A nanobody against a bacterial glycosyltransferase 2-like domain

The binder covers a largely hydrophobic surface of a bacterial glycosyltransferase 2-like domain-containing protein, made up of an exposed strand edge, the loops at either end and the flanking helices. All structures and binding effects described here come from computation, and none has been measured.

Target: MNSIQSQRPLVTFALFAYNQEHFIRDAIRGALSQTYEPLEIILSDDCSSDRTFEIMQEMADAYEGPHQVRLNRSPENLGILGHLIDVGREARGSILVVAAGDDISKPERVAALIPMFQRSRRLGGG

Starting nanobody: DVQLVESGGGLVQPGGSLRLSCAASESIFKGNAMAWYRQGPGEQRELVAVIASDGITAYADSVKGRFTISRDNAKNMVYLLMSNLRPEDTAVYYCNRGTNGPWGQGTQVTVSS

A model of the two together, with the target as the first chain:
Amino acid sequence: MNSIQSQRPLVTFALFAYNQEHFIRDAIRGALSQTYEPLEIILSDDCSSDRTFEIMQEMADAYEGPHQVRLNRSPENLGILGHLIDVGREARGSILVVAAGDDISKPERVAALIPMFQRSRRLGGG
Amino acid sequence: DVQLVESGGGLVQPGGSLRLSCAASESIFKGNAMAWYRQGPGEQRELVAVIASDGITAYADSVKGRFTISRDNAKNMVYLLMSNLRPEDTAVYYCNRGTNGPWGQGTQVTVSS
Repeated sequence: MNSIQSQRPLVTFALFAYNQEHFIRDAIRGALSQTYEPLEIILSDDCSSDRTFEIMQEMADAYEGPHQVRLNRSPENLGILGHLIDVGREARGSILVVAAGDDISKPERVAALIPMFQRSRRLGGG
Repeated sequence: DVQLVESGGGLVQPGGSLRLSCAASESIFKGNAMAWYRQGPGEQRELVAVIASDGITAYADSVKGRFTISRDNAKNMVYLLMSNLRPEDTAVYYCNRGTNGPWGQGTQVTVSS
């Protein structure tokens, strides 16, 4: 019996931002546009003092797509490393993908990364 | 021409930190994703972290939240900051361009109480 049904790993796509109100919309649009499923998206604010978190909330609230979107906000500015530790603890995916609040991810970004984490095989694609 | 040189390994106590470095030739590094792999005694080599040329990173479950991959495109360098190390992180660590080979000599990380 040839089964092509296999469970695809849950991936967490975490978008970290700090004081990036001018860039965050494009970055969130990239995150929400990912074609890979099942996907958890964490929009994570590092205690911004500008509109960064407000924009995250607006776009999460307006989103009606297939991905699970969660918001996270640090009670204090932790810096990127401390923020990564925090989100890594909460991430439910078996693979954690991380982008910054000024990165624009193309829709196939997550899908292209996953094969690198699969066990090594006879490589059909190189 | 083709060269990958890993360094920064050593003996560390559980809970400790290390920073690994990888110097790569421009032909390996430029425009390519870079990755760290590890191989423990009697184990298969496994991918632990990858960084794309545009800076996007991804991590395996076993290291997420503890390891951070980074790159310096001006110096053709890749780094792996390892925090909260555990005995199961003991392995030879290898840097690569996100594919199978070429491989450097690797750098040994030993986490022991």

Residues are numbered sequentially along each chain, without an antibody numbering scheme. In the starting model, CDR2 pairs with the target strand through backbone hydrogen bonds from binder T57 to target V98 and from binder Y59 to target L96. Binder D54 forms a salt bridge with target R109, while binder L47 and V50 rest against target M116 and F117. Each mutant is made from, and compared with, the incumbent, meaning the best design so far.

The CDR2 mutation Y59L is computed to be strongly unfavorable. The tyrosine lies against target V98 in addition to making its backbone bond, and with leucine there the model finds no reliable binding arrangement. A shorter side chain may leave too little cover over the target strand in this background. The starting design remains the incumbent.

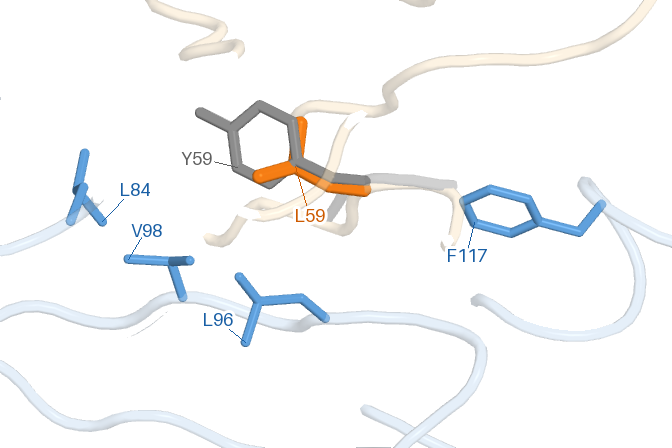
Y59L near target L96 and V98, with the old side chain gray, the new one orange and target residues blue. Here and below, any dashes link polar atoms that lie close in one sampled model; a bond that most other predictions lack is treated as absent in the text.

With I56V, also in CDR2, the nanobody is expected to be a stronger binder. Valine touches the same target residues as isoleucine, A99, D103 and R109, so the contacts do not explain the gain. Possibly a β-branched side chain with one less carbon fits more easily beside these partly charged neighbors. V56 is carried forward.

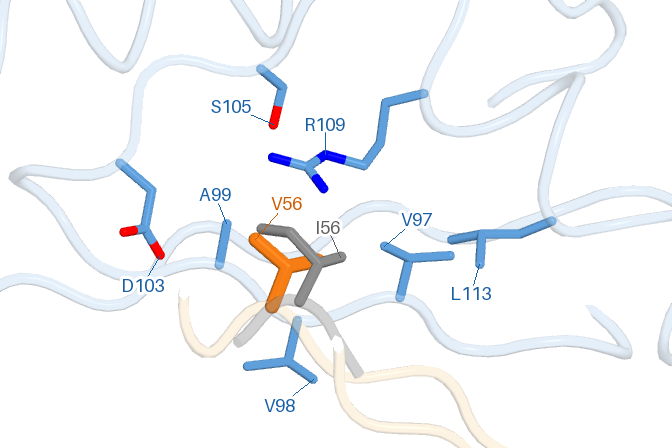
I56V among target A99, D103 and R109.

The CDR2 pair A52L and T57S is computed to be favorable. Binder A52 only grazes target R109, whereas leucine reaches both R109 and L113, and serine keeps the backbone bond to target V98. Added nonpolar contact with a leucine and the hydrocarbon stem of an arginine is a plausible source of the gain, although neither mutation is tested alone. Both enter the incumbent.

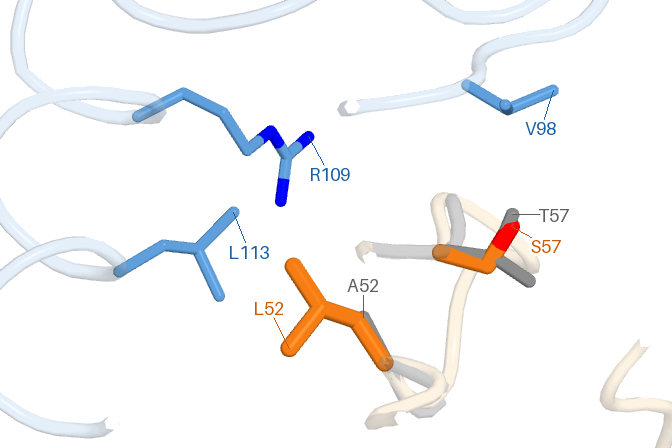
A52L and T57S with target V98, R109 and L113.

A mutant combining N32H in CDR1 with L52S, V56I and S57T is expected to be a much weaker binder. Binder N32 has no lasting contact with the target, and the other mutations remove the leucine that meets target R109 and L113 and restore the original residues at 56 and 57. The complex cannot be modelled with confidence. Undoing the earlier gains probably contributes, but the four effects cannot be separated.

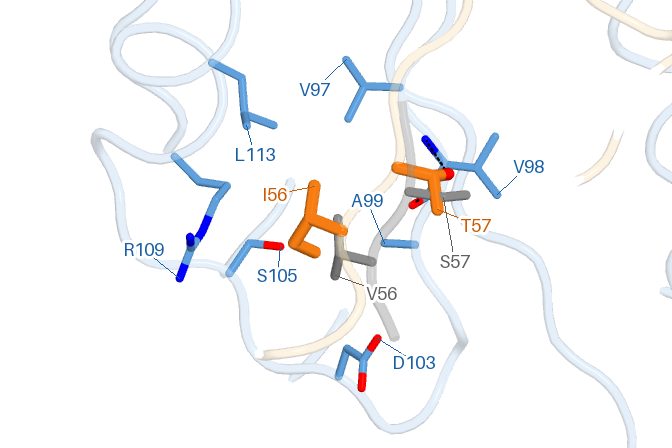
V56I and S57T near target V98, A99, D103 and R109.

Together, G55N, V56N, A58V and Y59H are computed to be highly unfavorable. In the incumbent, binder G55 makes no persistent contact, A58 sits against target V97 and F117, and Y59 covers target L96 and V98. The mutant has no dependable placement on the target. More polar side chains at 56 and 59, or crowding at 58, could each disturb the strand pairing.

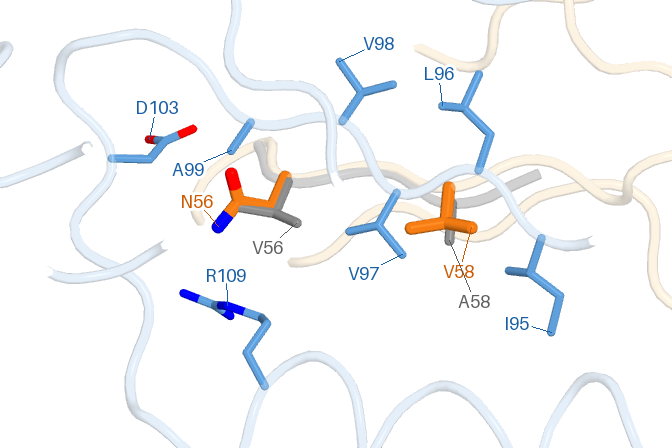
V56N and A58V, overlaid on the incumbent's pose, near target V97, A99, D103 and R109.

L52M with Y59I is expected to give a far weaker binder. Methionine retains target L113 but loses R109. Isoleucine keeps the backbone bond to target L96 but gives up the tyrosine's packing against L96 and V98, and binder A58 also loses touch with target V97. The backbone bonds thus appear insufficient without side chains packed around them.

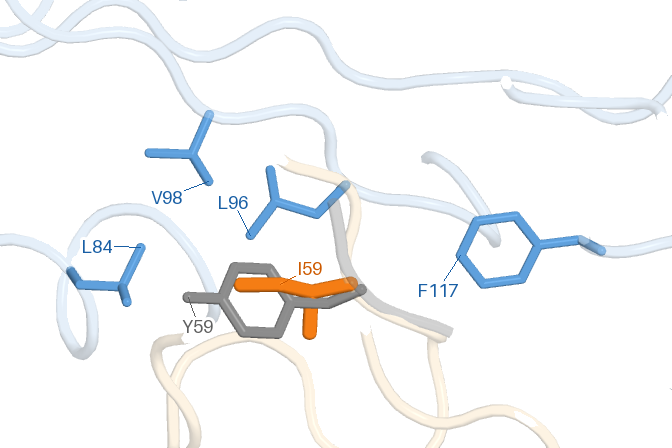
Y59I beside target L96 and V98.

Y59L, now made alone in the background of L52, V56 and S57, is computed to be strongly unfavorable. The tyrosine that covers target L96 and V98 is gone, and again no convincing complex emerges. The gains elsewhere in CDR2 evidently do not make up for the ring.

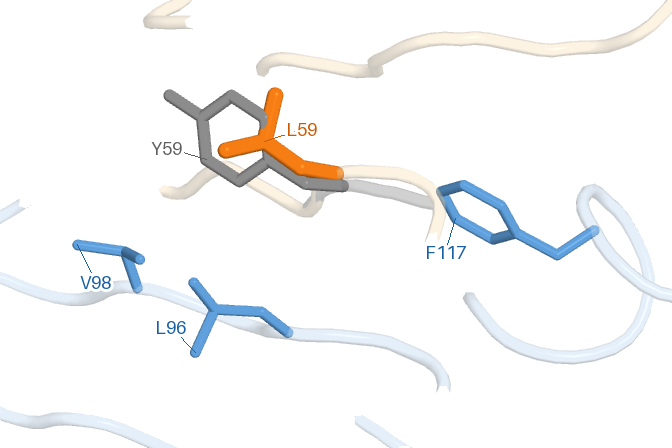
Y59L, overlaid on the incumbent's pose, near target L96, V98 and F117.

The mutant carrying L52D and Y59V is expected to be a much weaker binder. Aspartate forms a salt bridge with target R109 in place of the leucine's packing on R109 and L113. Valine keeps the backbone bond and the packing at target L96 but no longer reaches V98, and binder V56 loses target D103. The new charge pair may be worth little where binder D54 already engages the same arginine.

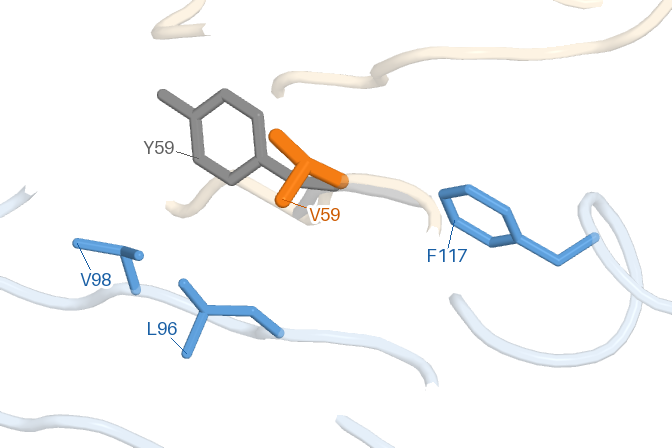
Y59V beside target L96 and V98.

Pairing L52D with Y59H is computed to be very unfavorable. The salt bridge to target R109 forms again. Histidine keeps the backbone bond, adds a hydrogen bond to the backbone of target L96 and touches V98, but it no longer packs against L96, and binder V56 loses target A99 and D103. Both aspartate mutants suggest that added polar bonds do not repay lost packing here, though neither isolates position 52.

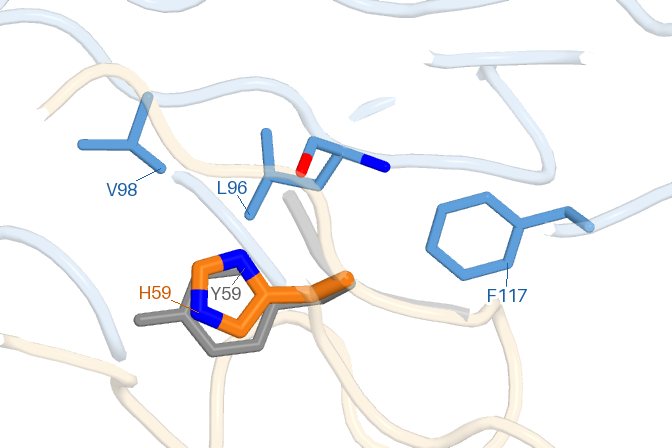
Y59H beside target L96 and V98.

In CDR3, G98P is computed to be strongly unfavorable. The glycine only brushes target M116, and the proline mutant cannot be placed reliably. So faint a contact does not account for the loss, which may instead reflect proline's restriction of the loop backbone in this background. The incumbent still differs from the start only by A52L, I56V and T57S.

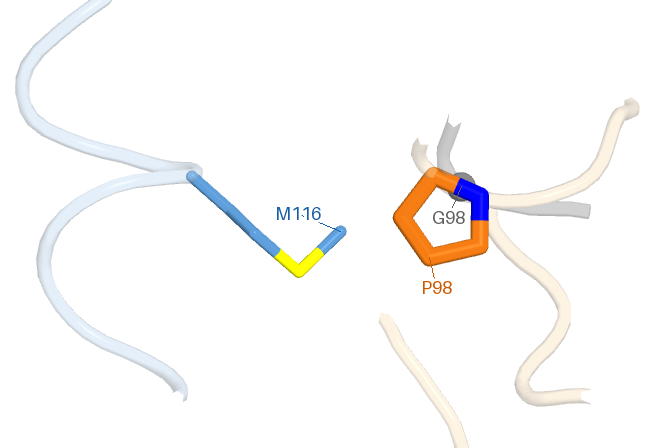
G98P, overlaid on the incumbent's pose, next to target M116.

The combination of S57F, Y59L, G98P and G101N is expected to be a stronger binder. Phenylalanine keeps the backbone bond to target V98 and adds packing against L84 and V98, while L59 holds only its backbone bond to target L96. Binder P98 now rests on target M116, and N101 in CDR3, like the glycine before it, has no sustained contact. Positions 57 and 59 point to the same side of the strand, so the new ring plausibly takes over the cover of target V98 that tyrosine provided. That would explain why Y59L is tolerated here, although the four mutations share the credit. All are carried forward, including two that are unfavorable alone.

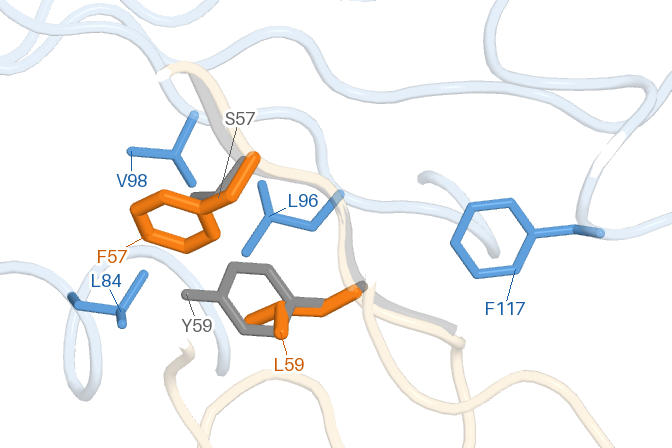
S57F and Y59L with target L84, L96 and V98.

Introducing L52K, V56T, F57Y and L59Q is computed to be highly unfavorable. No trustworthy arrangement remains, so new contacts cannot be assigned. Every mutation adds polarity to a nonpolar side chain at the interface. The lysine could be repelled by target R109, and the tyrosine hydroxyl may be poorly accommodated near target L84 and V98.

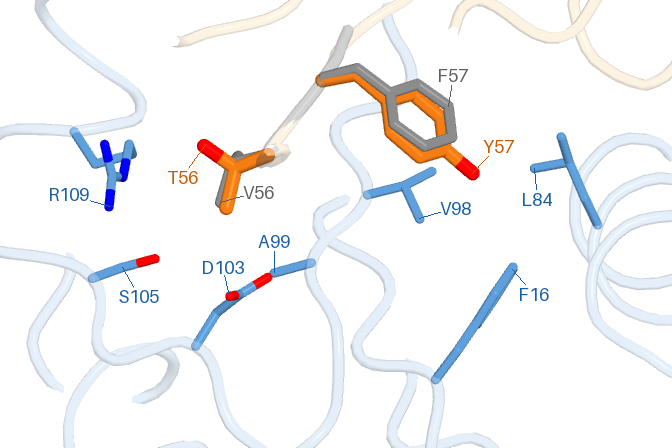
V56T and F57Y, overlaid on the incumbent's pose, near target L84, V98, A99 and R109.

L52A, V56I, F57T and L59Y, which restore the starting CDR2 while keeping the new CDR3, are expected to give a far weaker binder. Both backbone bonds survive, and the tyrosine touches target L84. However, alanine loses target R109 and L113, isoleucine misses D103, and threonine lacks the ring's packing on L84 and V98. The CDR3 mutations therefore seem unable to sustain the improvement by themselves.

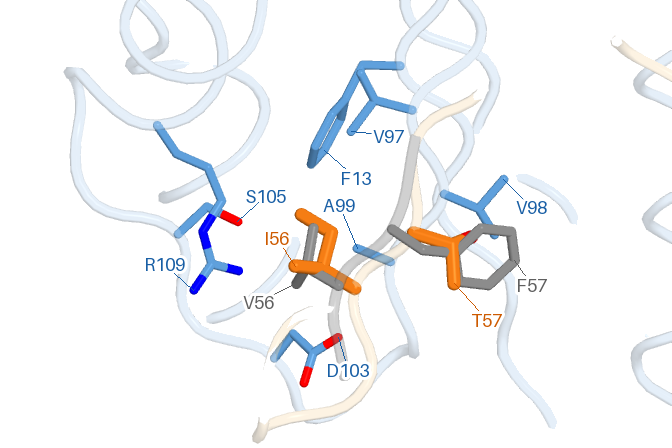
V56I and F57T near target V98, A99, D103 and R109.

The set L52S, F57A, A58G and L59Y is computed to be strongly unfavorable. It trims the side chains that meet target R109 and L113, L84 and V98, and V97 and F117, and the model settles on no clear complex. Returning tyrosine to 59 apparently cannot offset so much lost surface, and glycine may also loosen the strand.

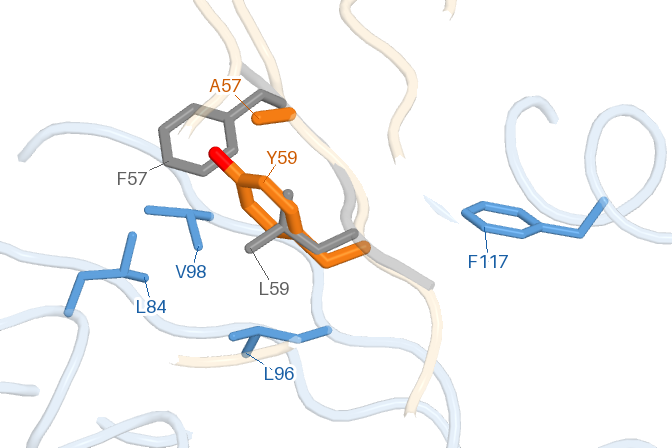
F57A and L59Y near target L84, L96, V98 and F117.

With F57T alone, the nanobody is expected to be a much weaker binder. The ring that lies on target L84 and V98 is removed, and the binding arrangement becomes uncertain. This mutant isolates position 57 and supports the inference that, with leucine at 59, the interface relies on a large side chain there.

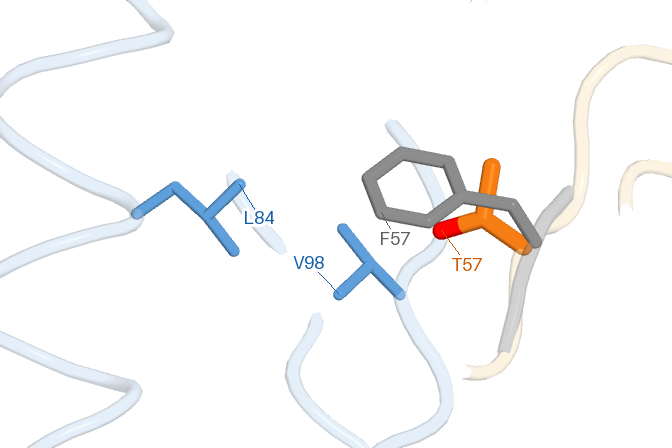
F57T, overlaid on the incumbent's pose, near target L84 and V98.

F57M is computed to be unfavorable, though less so than threonine. Methionine preserves the backbone bond and the packing against target L84 and V98, so the identity of its partners does not explain the drop. A flexible chain may fill the space less well than a flat, rigid ring. The incumbent keeps F57.

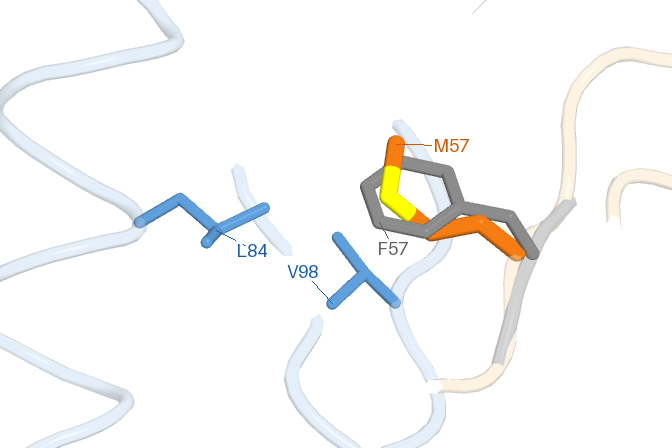
F57M against target L84 and V98.

The best design overall carries A52L, I56V, T57F, Y59L, G98P and G101N. It is expected to be a far stronger binder than the start, and its interface is modelled with confidence.

Final nanobody: DVQLVESGGGLVQPGGSLRLSCAASESIFKGNAMAWYRQGPGEQRELVAVILSDGVFALADSVKGRFTISRDNAKNMVYLLMSNLRPEDTAVYYCNRPTNNPWGQGTQVTVSS

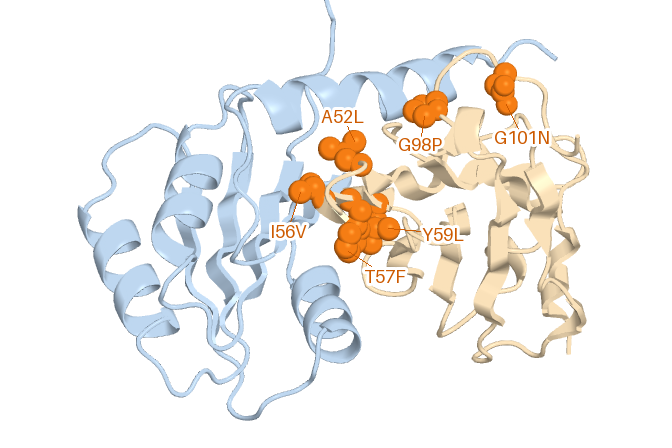
The final complex, with the target pale blue, the binder pale orange and the side chains that differ from the start as orange spheres.

The predictions favor a binder that pairs its backbone with target L96 and V98, through positions 59 and 57, and covers that strand with an aromatic ring. Phenylalanine at 57 serves best, and without it the designs favor keeping tyrosine at 59. They also favor leucine at 52 against target R109 and L113 and a compact valine at 56. Proline at 98 is supported only in combination.

Several unchanged binder residues complete the modelled interface. D54 pairs with target R109, L47, V50, A58 and A60 cover the patch around target F117, and D61 and K64 bond to the backbone of the target loop from A91 to S94. The predictions disfavor leaving both 57 and 59 without a ring and, on the evidence of combined mutants, trading nonpolar packing in CDR2 for small, polar or charged side chains.